The target is a TetR/AcrR family transcriptional regulator from Bacillales, or possibly one domain of it. The site is a largely helical surface with adjoining loops, where nonpolar side chains lie among polar and charged ones, and the binder is a nanobody.

Target sequence: MSLYEKLPSDFLIQFYYEVKKMISKGLVSKNMYYELGLIIASASRRGILMDKPKDFEQHIVHEVLMELSN

Starting nanobody: QVQLVESGGGLVQAGGSLRLSCAASGNINSFRIMGWYRQTPGSQRELVATIIYKDPSNAGNTNYVDSVKGRFTISGDNAKNTVYLQMSSLKPEDTAVYYCNLGLVDYSRAGVYYYWGQGTQVTVSS

Predicted starting complex, target first:
């Protein structure tokens, strides 16, 4: 179970927006997309829907989604 | 690379107080979440108190689990890269290993990084 599962929902949401802000500035990495995937998955389990970058699932989400489904 | 070092744990009688410290080495001057978690044998590590810093210069926003509200206070000293947990009115149920955690959004490396301390034992006798 990831660390994000333990955070208050409002902190998780703030973390999500900060990561999206980094992406919007063109600062991207595999680590960042991996962590964003974990944040989105944790939020989804709480019923909180978070938008994904358009290319997100094409690059790394398959591996993250498989890990989080366990 | 960041390293977290906890201190301040120990043995205390019920009703007593302790102050935990978590000092971070390295550059953490960015959006970050820091917090205290605790764990008893056979249980998952559980959140106790957390503080979020949206900007390097801002005062952090805090959150507590219900069982410690009014008894525990998380605070920070950004000049020392340190967060504290002031624990008051301690109960035997607060006995656990307390871990410091940092989640850091690092713009210079374009990544998200997590760090854990090694833990400090808090034992509250009845």
């Amino acid at each position: 179970m990831s660390l994000y599962e333990k955070l208050p929902s409002d902190f998780l949401i703030q973390f999500y927006y900060e990561v999206k802000k980094m992406i919007s500035k063109g600062l991207v990495s595999k680590n960042m997309y991996y962590e964003l995937g974990l944040i989105i998955a944790s939020a989804s389990r709480r019923g909180i829907l978070m938008d994904k970058p358009k290319d997100f699932e094409q690059h790394i989400v398959h591996e993250v989604l498989m890990e989080l489904s366990n | 690379q960041v390293q977290l070092v906890e201190s301040g744990g120990g043995l205390v009688q019920a009703g007593g107080s302790l102050r935990l410290s978590c000092a971070a080495s390295g550059n953490i001057n960015s959006f970050r979440i820091m917090g205290w978690y605790r764990q008893t044998p056979g249980s998952q590590r559980e959140l106790v108190a957390t503080i979020i810093y949206k900007d390097p210069s801002n005062a952090g926003n805090t959150n507590y689990v219900d069982s410690v509200k009014g008894r525990f206070t998380i605070s920070g000293d950004n000049a020392k890269n340190t967060v504290y947990l002031q624990m008051s009115s301690l109960k035997p149920e607060d006995t656990a290993v307390y871990y410091c955690n940092l989640g850091l959004v690092d713009y210079s490396r374009a990544g998200v990084y997590y760090y854990w301390g090694q833990g400090t034992q808090v034992t509250v006798s009845s």

Residues are numbered sequentially along each chain, without an antibody numbering scheme. All structures here are models, and the binding effects estimated from them have not been tested by experiment. Each candidate is compared with the parent sequence, the best nanobody up to that point.

The first candidate is A110D in CDR3, where the alanine rests on target Leu27 and makes a backbone hydrogen bond to Ser29. Predicted binding is sharply reduced, and no reliable pose emerges. A carboxylate is probably costly to bury against this nonpolar part of the target's loop.

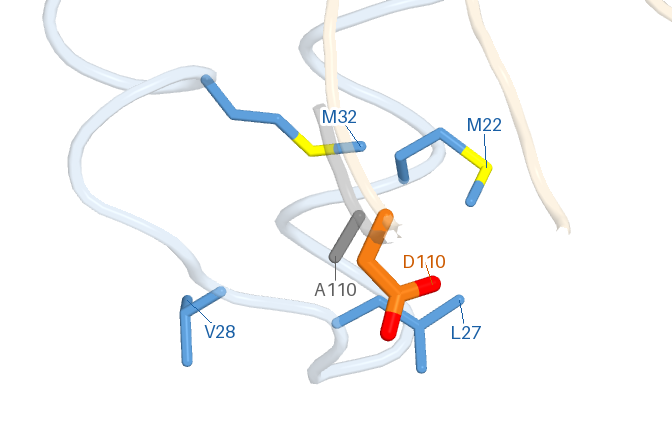
A110D beside target Met22, Leu27, Val28 and Met32, with the old side chain gray, the new one orange and target residues blue. In every panel, a dashed line is a polar contact in that particular model; only those that persist from model to model count as bonds in the text.

I52V shortens a CDR2 side chain lying against target Phe11 and Gln14. The result is a poorer predicted binder. Valine keeps Phe11 but misses Gln14, and the nanobody's nearby Thr50 and Lys54 lose packing too, suggesting that the extra carbon helps seat this region.

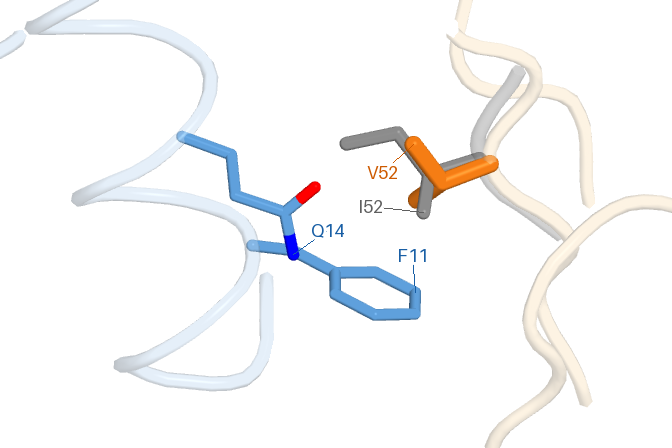
I52V with target Phe11 and Gln14.

Y107L replaces a CDR3 tyrosine that hydrogen bonds to target Glu18 and packs against Met22 and Leu27. The predicted effect is strongly negative, with no dependable model of the complex. Leucine lacks both the broad ring and the polar group, and either could matter.

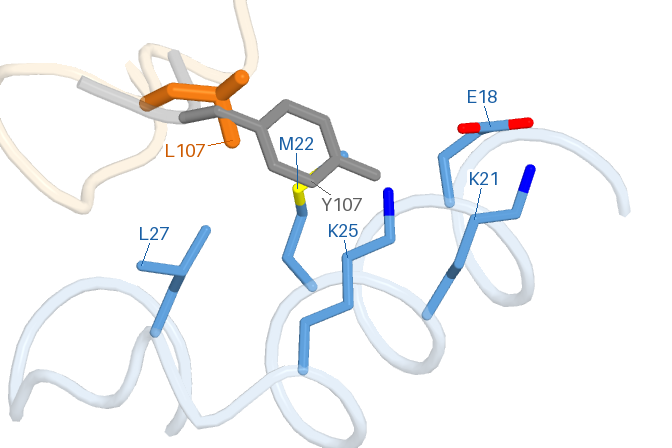
Y107L with target Glu18, Lys21, Met22, Lys25 and Leu27.

N101F puts a ring in place of a CDR3 asparagine that contacts target Leu3. Predicted affinity is lower. Phenylalanine finds no additional partner, while the nanobody's Thr50 and Lys54 lose packing on target Pro8 and Gln14, so the bulk may shift the fit.

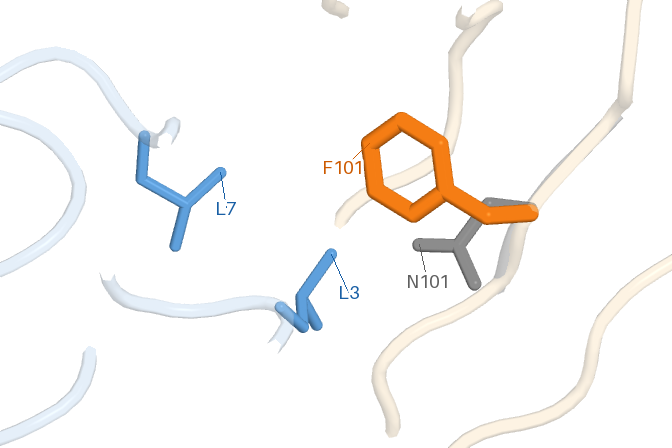
N101F with target Leu3 and Leu7.

M34V and I52L come together, the first at a CDR1 position with no steady target contact, the second on target Phe11 and Gln14. Predicted binding is improved, and this becomes the parent sequence. Leu52 keeps both partners and Val34 gains none, so the contacts neither explain the gain nor show which mutation supplies it.

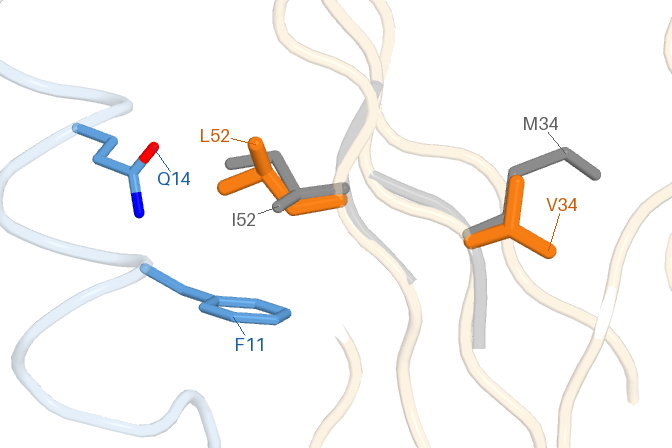
I52L and M34V, with target Phe11 and Gln14.

The next candidate combines F31V, N101S, V105D and Y114L. In the parent, CDR1's Phe31 covers target Gln14, Phe15 and Glu18, and Asn101 grazes Leu3. Val105 sits on target Phe15, Glu18 and Met22, while Tyr114 contacts Leu3 and hydrogen bonds to Tyr4. This is a much poorer predicted binder, without a credible pose. An aspartate between the target's Phe15 and Glu18 is a plausible cause, but the mutations cannot be separated.

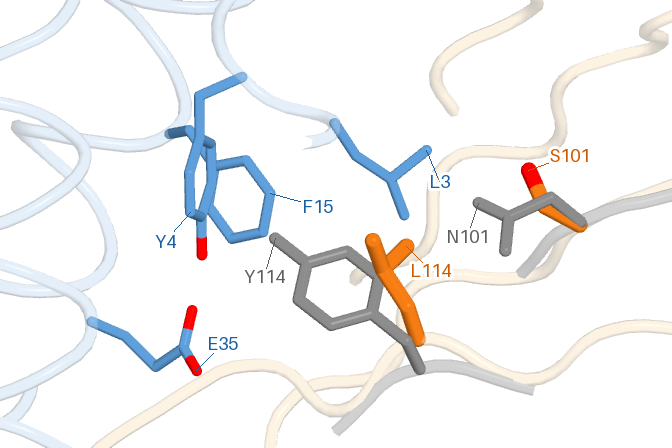
Y114L and N101S overlaid on the parent's pose, with target Leu3, Tyr4, Phe15 and Glu35.

N101Q lengthens the asparagine that brushes target Leu3. Predicted affinity is much lower. Glutamine packs on Leu3, but the nanobody's framework residues Tyr37 and Trp116 lose their hold on it, as though the longer side chain displaces them.

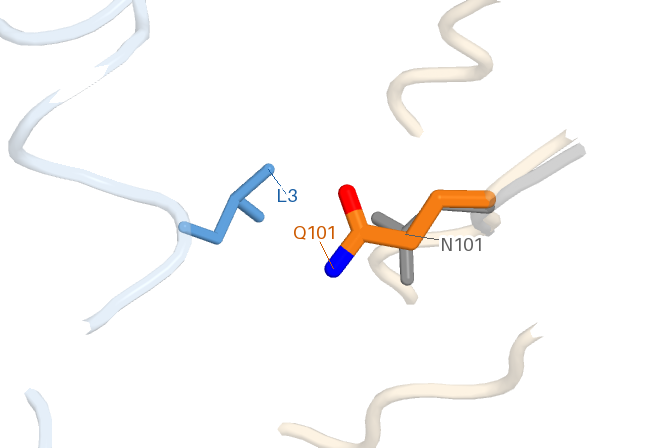
N101Q with target Leu3.

F31R exchanges the ring on target Gln14, Phe15 and Glu18 for a positive charge. Predicted binding is greatly reduced, and the nanobody cannot be placed with confidence. Although Glu18 offers a possible salt bridge, a long charged side chain may fit poorly beside the target's Phe15.

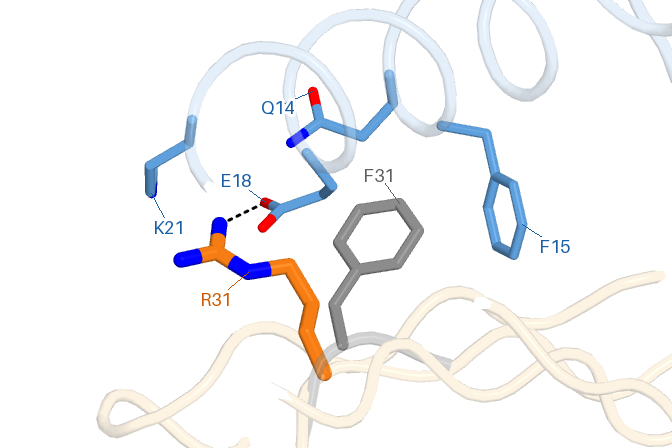
F31R with target Gln14, Phe15, Glu18 and Lys21.

G111I and Y113L alter a CDR3 glycine that skims target Met22, Ser29, Asn31 and Met32, and a tyrosine resting on Asn31. The predicted effect is negative. Ile111 picks up Asn31 and Leu113 lets it go. Elsewhere the nanobody gains contacts with target Val28, Met32 and Glu35, but its Val105 loses Glu18 and its Tyr107 loses Leu27, suggesting an unfavorable rearrangement of CDR3.

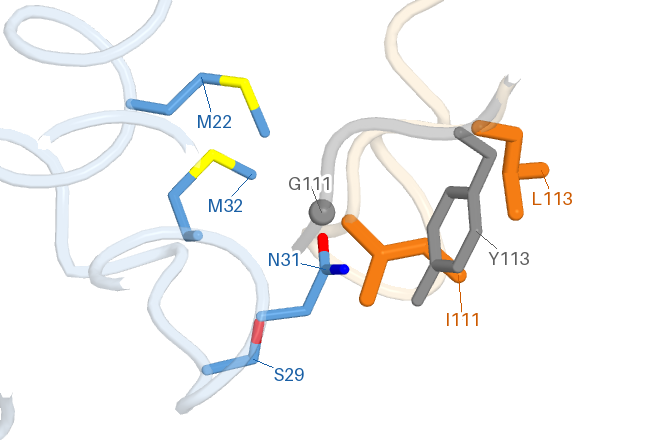
G111I and Y113L with target Met22, Ser29, Asn31 and Met32.

G103L adds a side chain at a CDR3 position with no steady target contact. Predicted affinity is higher, and the mutation joins the parent sequence. Leucine reaches target Tyr4 and Phe15, probably filling an empty hydrophobic space, which seems to outweigh the loss of the nanobody's Tyr114 contacts with Tyr4.

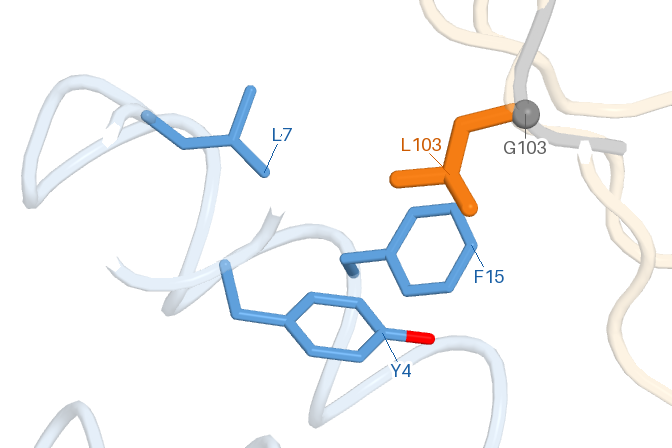
G103L with target Tyr4, Leu7 and Phe15.

N29D, I33P, Y53A and V112L are tried together. The nanobody's Asn29 and Tyr53 have no persistent target contacts, whereas Ile33 packs on target Leu7, Phe11 and Phe15, and Val112 meets Phe15 and Glu35 with a backbone hydrogen bond to Asn31. Predicted binding is severely reduced, leaving no trustworthy pose. Proline could distort CDR1 at a central contact, though any of these mutations may contribute.

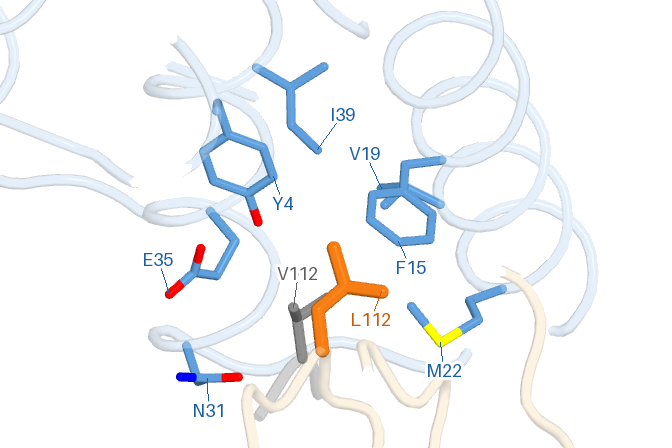
V112L with surrounding target residues, including Phe15, Val19, Asn31 and Glu35.

Y107W and Y114G change two tyrosines, the first on target Glu18, Met22 and Leu27, the second now touching only Leu3. Predicted binding is essentially unchanged, so the parent stays. Tryptophan preserves the Glu18 hydrogen bond and extends to target Lys21 and Lys25, while glycine gives up Leu3. A gain may offset a loss, or both may matter little.

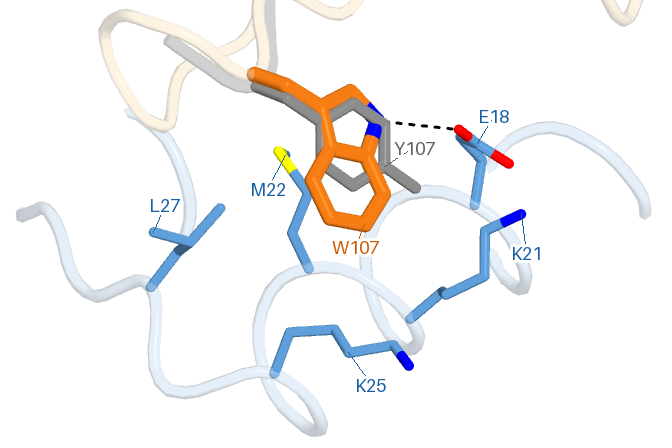
Y107W with target Glu18, Lys21, Met22, Lys25 and Leu27.

V105L, D106S, A110P and V112I all fall in CDR3. Both valines touch target Phe15, Asp106 grazes Met22, and Ala110 lies along Leu27, Val28 and Ser29. This is a better predicted binder, and the whole set is carried forward. Leu105 and Ile112 both reach target Val19, while Ser106 remains peripheral and Pro110 keeps only Leu27. The backbone hydrogen bonds from positions 110 and 112 disappear, so fuller hydrophobic packing is a likely explanation, although no mutation is isolated.

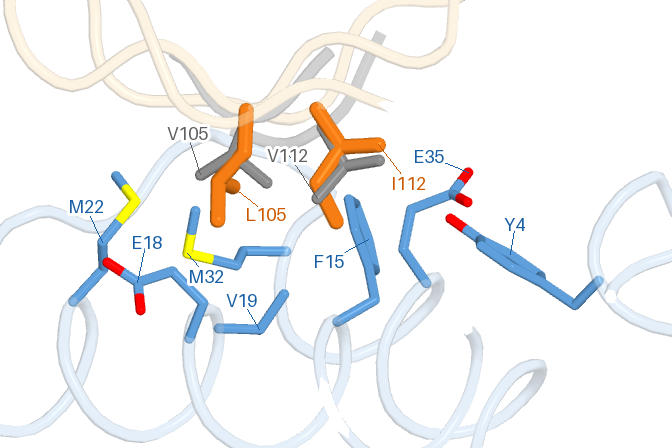
V112I and V105L with target residues including Phe15, Val19, Met22 and Glu35.

N101Y returns to the asparagine on target Leu3. Predicted affinity is lower. Tyrosine adds a contact with target Leu7, but the nanobody's Tyr114 loses Leu3. As with phenylalanine and glutamine, extra size here seems to come at the expense of other contacts.

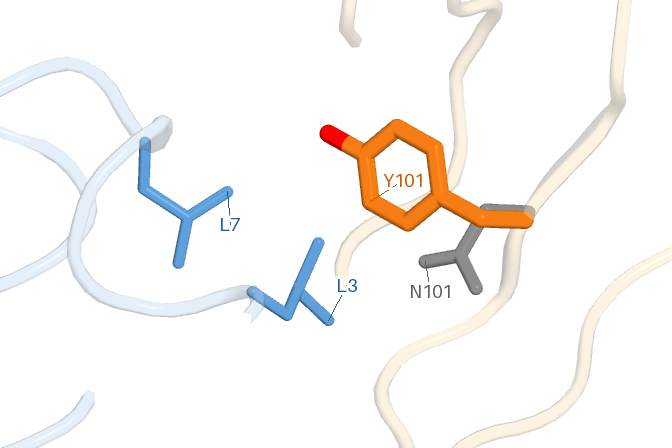
N101Y with target Leu3 and Leu7.

F31N and P110I replace the ring on target Gln14, Phe15 and Glu18 and the proline on Leu27. The predicted effect is about neutral, and neither is kept. The new asparagine only brushes Glu18, and the nanobody's Tyr107 and Tyr114 lose their hydrogen bonds to the target's glutamates. Ile110 may compensate by packing on target Met22, Leu27 and Val28 and restoring the backbone bond to Ser29.

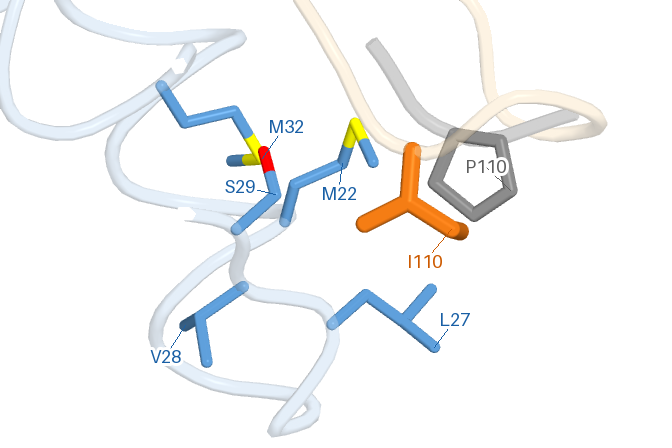
P110I with target Met22, Leu27, Val28, Ser29 and Met32.

Y114F removes the hydroxyl from a tyrosine that now packs on target Leu3 and hydrogen bonds to Glu35. Predicted binding is about the same, and the parent is retained. Phenylalanine keeps Leu3 and trades Glu35 for Tyr4, suggesting that the hydrogen bond is dispensable.

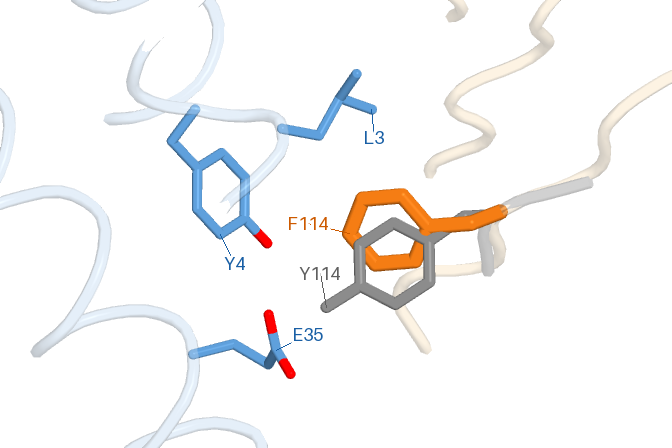
Y114F with target Leu3, Tyr4 and Glu35.

I33R and L105R introduce charges where isoleucine contacts target Leu7, Phe11 and Phe15, and leucine contacts Phe15, Glu18, Val19 and Met22. The predicted effect is heavily negative, and no convincing pose is found. Either arginine would probably have to bury its charge against a mostly nonpolar surface.

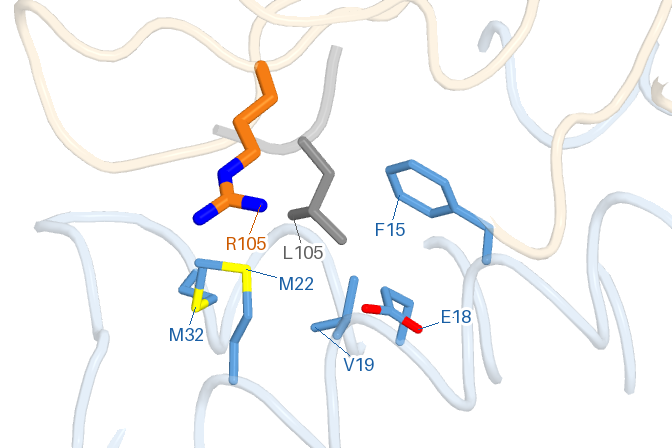
L105R overlaid on the parent's pose, with target Phe15, Glu18, Val19, Met22 and Met32.

The best design overall carries M34V, I52L, G103L, V105L, D106S, A110P and V112I. It has a confidently modeled interface and is a far better predicted binder than the starting nanobody.

Final nanobody: QVQLVESGGGLVQAGGSLRLSCAASGNINSFRIVGWYRQTPGSQRELVATILYKDPSNAGNTNYVDSVKGRFTISGDNAKNTVYLQMSSLKPEDTAVYYCNLLLLSYSRPGIYYYWGQGTQVTVSS

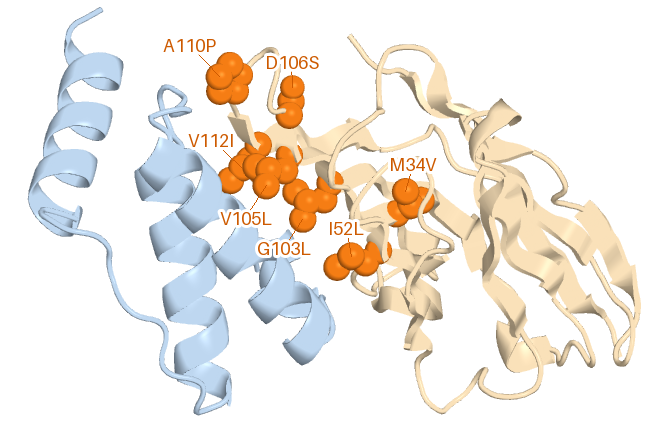
The final complex, with the target pale blue, the nanobody pale orange and side chains that differ from the start as orange spheres.

For this target, the predictions favor hydrophobic packing centered on its Phe15. The nanobody supplies this through Phe31, Ile33, Leu103, Leu105 and Ile112, with the last two extending to target Val19. Leu103 has the clearest support, since it is tested alone. Position 52 appears to need a leucine or isoleucine spanning target Phe11 and Gln14, and position 107 a large aromatic that can donate a hydrogen bond beside target Glu18 and Met22. Position 110 suits a nonpolar residue against target Leu27.

Around target Leu3, the models favor keeping the nanobody's Asn101 alongside its Tyr37 and Trp116, while position 114 is more forgiving. They argue against enlarging position 101, shortening position 52, or placing arginine at 31 or aspartate at 110. On the weaker evidence of combined mutations, charges at 33 and 105 and proline at 33 are also best avoided.